# Designing a minibinder for a lactose transporter's EIIB domain

A threonine just after three consecutive glycines marks this binding site, where a loop turns into a helix. It belongs to the PTS EIIB type-3 domain of the lactose-specific EIICB component from Lacticaseibacillus casei.

Target sequence: EVDVLVLCAGGGTSGILANALNKLSKERGLKLSAAARAYGQDMDLIKDMNMVILAPQMESMKGNLKKITDKYGVKLVTTTGRQYIELTNNGDMALDFVESNL

The starting binder has 90 residues and three helices: SRELIKRKYAKYVKLFRKIFLKLLKELEEILKEALAAGDKKETKILAIFIKELKDEMASIEQFQYDLNKKGTEELFDKAKKLVDFFLVNN

Here is the predicted structure of the unmutated complex.
């Protein structure tokens, strides 16, 4: 199973993105699961992930998060504002994004 | 020390404010494009994310105010965990 964490500052859009991925995974019988967390919320979860998608407002945390994700062999992928809106708005694009960055 | 934690948190607020303002400006431009194109789905998502960002920025600034004015042990414990997690090298 591919476990994806969408990491944000506390907003609902990361939940929308995670739900879109989960819905498509279920519909297509994929072994993919997504969750959304705010920074500081349940950060031990990172070690159990295959990928962390970093929301664009979290850019300042990239360096420190990279140290953590490298330690646990987790992919860290950053997003621009335009990318993030596209992914949040289109589950197929979100799934393609995850698959292409594995 | 509490004074060091306050200083690190203030640095954190400055970094977030800079990124939030730059990102909000970008998103507002994308919103203008979406409105002009009549793209109602993209407009809705943009509106949600813009509100989300404004609320996040306000929450971070409110926490700084509370940390500086109230200074409870609980507030300093939260601030320390946050700055240690996100600003380890600062």
């Amino acid at each position: 199973e591919v476990d994806v964490l969408v990491l944000c500052a506390g907003g609902g859009t990361s939940g929308i993105l995670a739900n879109a991925l989960n819905k498509l995974s279920k519909e297509r019988g994929l072994k993919l699961s997504a969750a959304a967390r705010a920074y500081g919320q349940d950060m031990d979860l990172i070690k159990d992930m295959n990928m962390v998608i970093l929301a664009p407002q979290m850019e300042s945390m990239k360096g420190n998060l990279k140290k953590i994700t490298d330690k646990y062999g987790v992919k860290l992928v950053t997003t621009t504002g335009r990318q993030y809106i596209e992914l949040t708005n289109n589950g197929d694009m979100a799934l393609d994004f995850v698959e292409s960055n594995l | 020390s509490r004074e060091l934690i306050k200083r690190k948190y203030a640095k954190y607020v400055k970094l977030f404010r800079k990124i939030f303002l730059k990102l909000l400006k970008e998103l507002e431009e994308i919103l203008k494009e979406a409105l002009a194109a009549g793209d109602k789905k993209e407009t809705k998502i943009l509106a949600i994310f813009i509100k989300e960002l404004k609320d996040e920025m306000a929450s971070i600034e409110q926490f700084q105010y509370d940390l500086n004015k109230k200074g409870t042990e609980e507030l300093f414990d939260k601030a320390k965990k946050l700055v240690d997690f996100f600003l380890v090298n600062n």

Every structure and outcome here is a computer model's judgment of the interface, not a laboratory measurement. Each variant is made from, and compared with, the best so far, called the working design. Substitutions are always in the binder.

## E56H and F85E

Problem: If the binder carried E56H and F85E, would binding get stronger?

Solution: No, predicted binding stays about the same. In helix 2, H56 gives up glutamate's hydrogen bonds to target G10, G11 and Q57, and rests against target A9 and M58. In helix 3, E85 touches target N64 but loses phenylalanine's contacts with target M43 and I68. The pose also shifts, blurring each substitution's effect. The starting binder remains the working design.

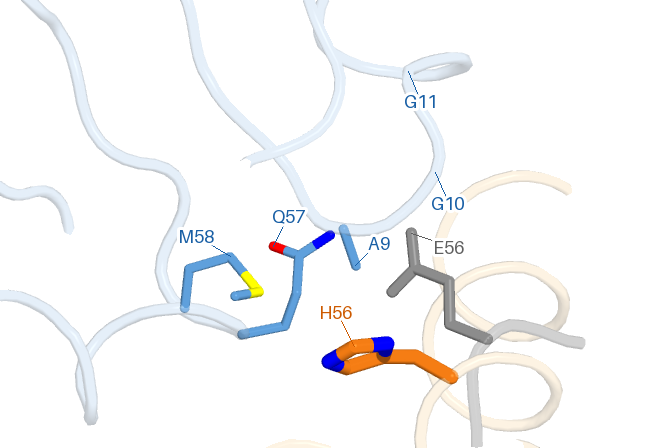
E56H near target A9, G10, G11, Q57 and M58, with the old side chain gray, the new one orange and target residues blue. Here and below, any dashes link polar atoms that lie close in one sampled model; only those that persist from model to model count as bonds in the text.

## I30V, F86S and L87D

Problem: Is the I30V, F86S, L87D variant worse at binding than the working design?

Solution: No, it is predicted to be far better. In the binder's tail loop, L87 has no steady partner, whereas D87 hydrogen-bonds to the backbone of target S60, K62, G63 and N64. Aspartate suits exposed backbone NH groups near a helix's start, a plausible source of the gain. S86 trades packing against target Y39 and M61 for a backbone hydrogen bond to target N64, while V30 in helix 1 still touches target R82. No substitution is isolated, and all three carry forward.

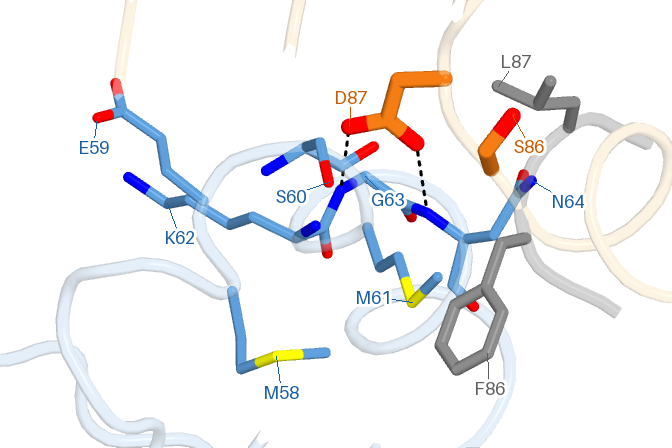
F86S and L87D beside the target stretch from M58 to N64.

## I48L and E52N

Problem: Does the I48L, E52N variant lose affinity for the target?

Solution: Yes, predicted affinity falls sharply. In helix 2, E52 hydrogen-bonds to the backbone of target G12 and T13 and to that threonine's side chain. N52 merely touches target G12, probably because it lacks the reach and charge for this helix tip. Binder position 48 also moves from target T13 to I16, so the blame is not isolated. The variant is dropped.

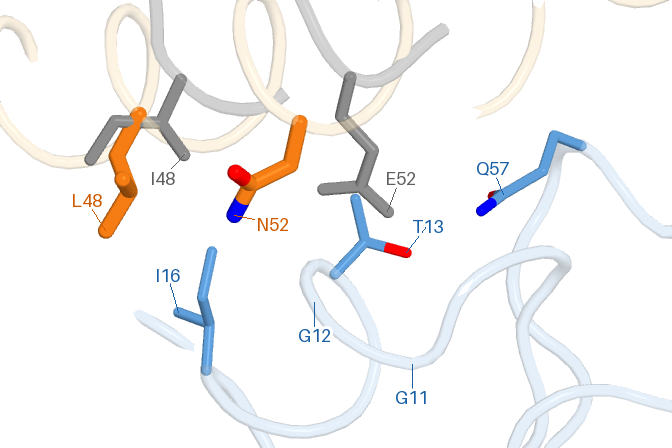
E52N and I48L with target G11, G12, T13, I16 and Q57.

## I48L and F85E

Problem: Suppose someone swapped in I48L and F85E. Would that be an upgrade for binding?

Solution: Yes, a slight predicted upgrade. L48 again moves from target T13 to I16. E85 gives up phenylalanine's packing against target Y39, M61, L65 and I68, but hydrogen-bonds to the tyrosine, which may compensate. Both substitutions carry forward. Since L48 is tolerated here, E52N probably explains the previous loss.

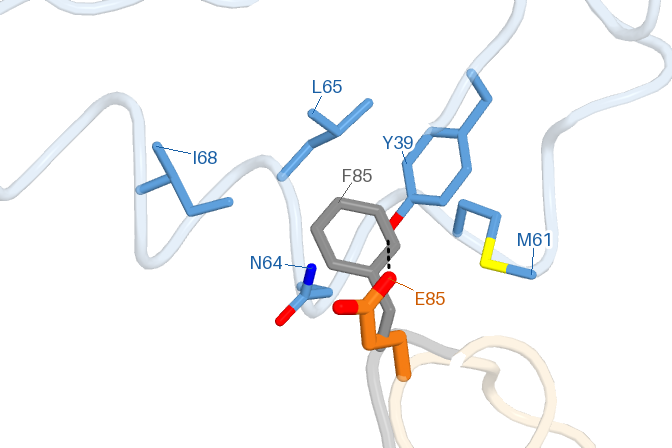
F85E among target Y39, M61, N64, L65 and I68.

## E56H

Problem: Does E56H alone favour or disfavour binding?

Solution: It favours binding in the prediction. E56 hydrogen-bonds to target G10, T13 and Q57, while H56 simply rests on target A9, so the contacts do not explain the gain. Perhaps a second carboxylate beside binder E52 is costly to bury. The earlier neutral result with H56 involves a different background and a shifted pose. H56 joins the working design.

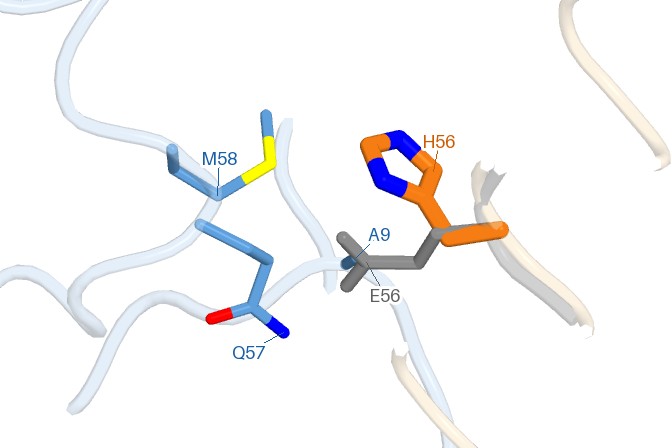
E56H near target A9, Q57 and M58, with the old binder laid onto the new pose.

## K41S and H56F

Problem: Should I expect K41S and H56F to boost binding?

Solution: No, expect little change. In helix 2, S41 hydrogen-bonds to target N89, replacing lysine's bond to that residue's backbone. F56 keeps the contact with target A9 and adds target Q57 and M58. The extra packing brings no net benefit in this pairing, and neither substitution is kept.

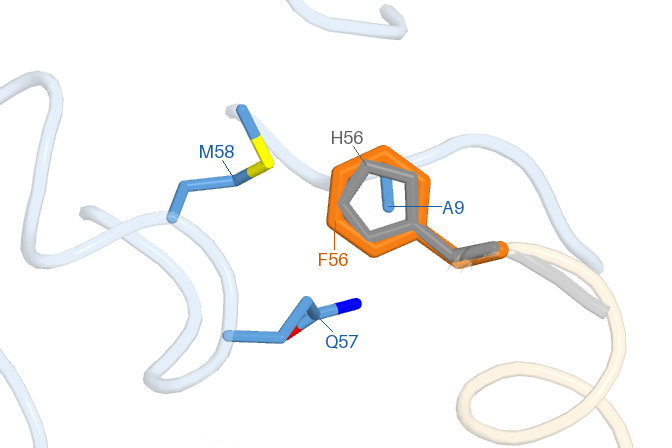
H56F against target A9, Q57 and M58.

## L23N

Problem: If the binder carried L23N, would binding get stronger?

Solution: No, modelled binding is about the same. In helix 1, L23 lies against target P56 and Q57. N23 loses the glutamine contact but hydrogen-bonds to the proline's backbone, and binder K22 gains a salt bridge with target E59. Polar contacts seem to offset the lost packing. The working design keeps L23.

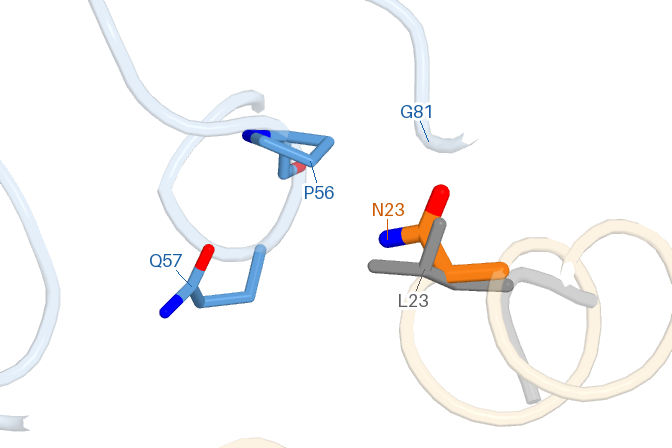
L23N near target P56, Q57 and G81.

## L48N and E52H

Problem: Is the L48N, E52H variant worse at binding than the working design?

Solution: Yes, it is predicted to be far worse. The binder cannot be placed reliably, so its new contacts are unknown. Both original side chains meet target G12 and T13, and histidine is probably a poor replacement for the carboxylate there, though losing leucine may also matter. The variant is discarded.

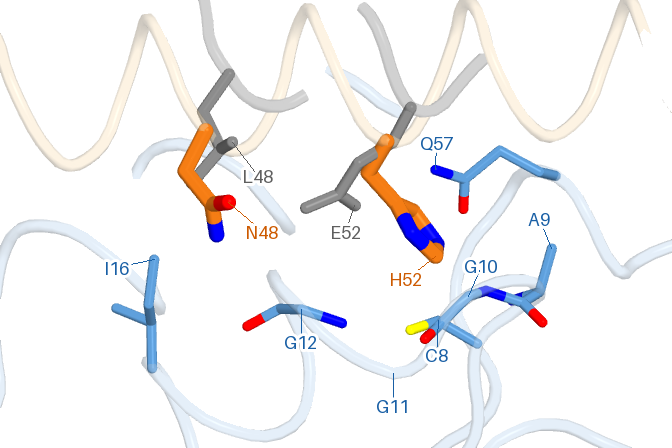
E52H and L48N with target C8 through G12, I16 and Q57.

## E26Q and E85L

Problem: Does the E26Q, E85L variant lose affinity?

Solution: Yes, computed affinity drops. In helix 1, Q26 preserves the hydrogen bonds to the backbone of target G81 and R82. L85 leans on target Y39 and bonds through its own backbone to target Y39 and N64, but its side chain cannot hydrogen-bond. That may be the cost, although both substitutions remove a charge. Neither is kept.

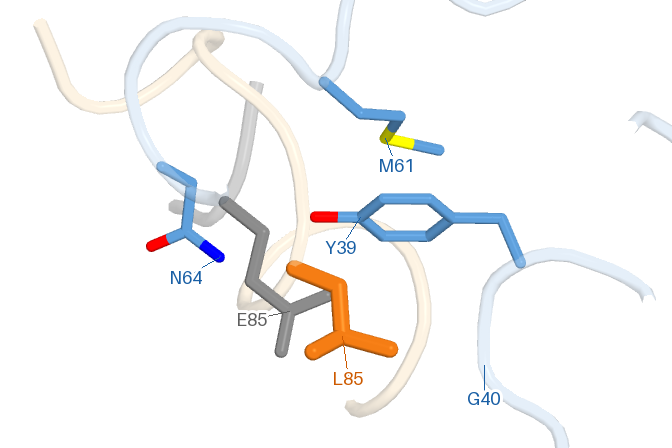
E85L with target Y39, G40, M61 and N64.

## E73Q and E85Q

Problem: Suppose E73Q and E85Q were swapped in. Would that upgrade binding?

Solution: No, it is a predicted downgrade. Binder position 73, in helix 3, has no steady target contact either way. Q85 touches target Y39 without glutamate's hydrogen bond to it, and its backbone bonds to target N64. This suggests the tyrosine prefers a charged acceptor, though E73Q could act indirectly. The working design stands.

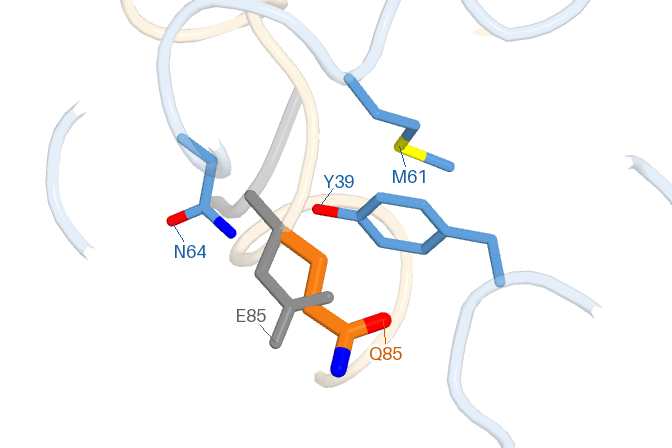
E85Q beside target Y39, M61 and N64.

## E42L

Problem: Does E42L favour or disfavour binding?

Solution: It is predicted to disfavour binding. In helix 2, E42 touches target I85 and N89, while L42 reaches only the asparagine. Binder E26 also loses its hydrogen bond to the backbone of target G81. Leucine may fit this edge of the interface less well than a flexible polar side chain. E42 stays.

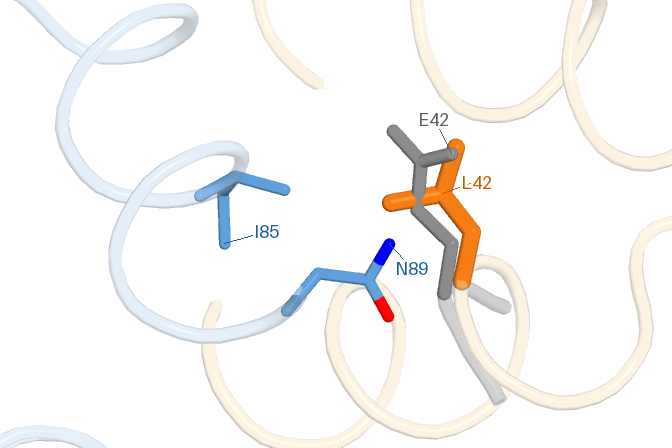
E42L next to target I85 and N89.

## H56F and S86I

Problem: Should I expect H56F and S86I to boost binding?

Solution: No, expect a steep decline. F56 again touches target A9, Q57 and M58, and I86, like serine, touches target M61. However, binder E85 loses its hydrogen bond to target Y39, and binder D87 lets go of target S60. Because F56 is tolerated alongside K41S, the likelier cause is bulky isoleucine rearranging the tail. Neither substitution carries forward.

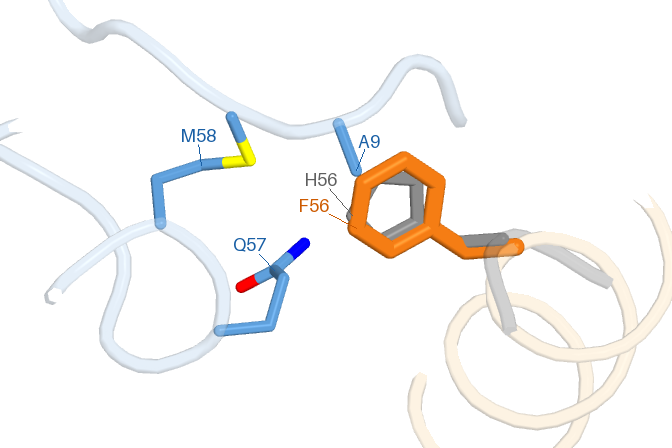
H56F with target A9, Q57 and M58.

## L46A and E52D

Problem: If the binder carried L46A and E52D, would binding get stronger?

Solution: No, predicted binding weakens. In helix 2, A46 only grazes target I85, which leucine sits against. D52 keeps the hydrogen bond to the backbone of target G12 but loses those to target T13. Both side chains may be too short, and their effects cannot be separated. The working design is unchanged.

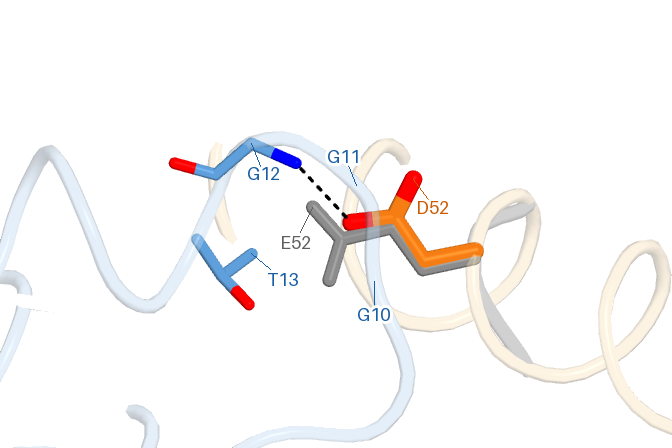
E52D at target G10, G11, G12 and T13.

## I19K and E85L

Problem: Is the I19K, E85L variant worse at binding than the working design?

Solution: Yes, it is modelled as worse. In helix 1, K19 keeps the contact with target S60 and adds a salt bridge to target E59. L85 again offers only backbone hydrogen bonds to target Y39 and N64. The decline fits the other replacements of E85, although K19 may contribute. The variant is set aside.

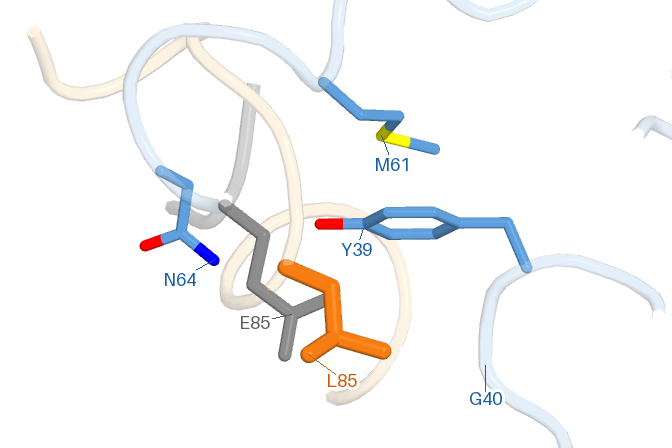
E85L near target Y39, G40, M61 and N64.

## What this target wants

The best design carries I30V, I48L, E56H, F85E, F86S and L87D, and is predicted to bind far better than the start, with a confidently modelled interface.

Its sequence: SRELIKRKYAKYVKLFRKIFLKLLKELEEVLKEALAAGDKKETKILALFIKELKDHMASIEQFQYDLNKKGTEELFDKAKKLVDESDVNN

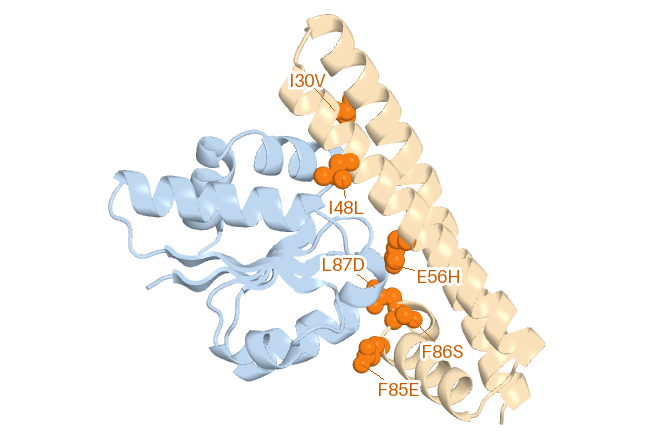
The final complex, with the target pale blue, the binder pale orange and side chains that differ from the start as orange spheres.

The predictions favour glutamate at binder position 52 for target G12 and T13, glutamate at 85 for target Y39, and a small serine at 86 followed by aspartate at 87 for the target backbone around S60 to G63. Most of this evidence comes from combined substitutions. Single substitutions favour glutamate over leucine at binder position 42 and, with this tail in place, histidine over glutamate at 56.

Between these polar anchors, binder I45, L46, F49 and L53 supply hydrophobic packing, while position 23 accepts leucine or asparagine. The predictions argue against shortening or neutralizing binder E52, removing the charge of E85, or putting a bulky branched residue in place of S86.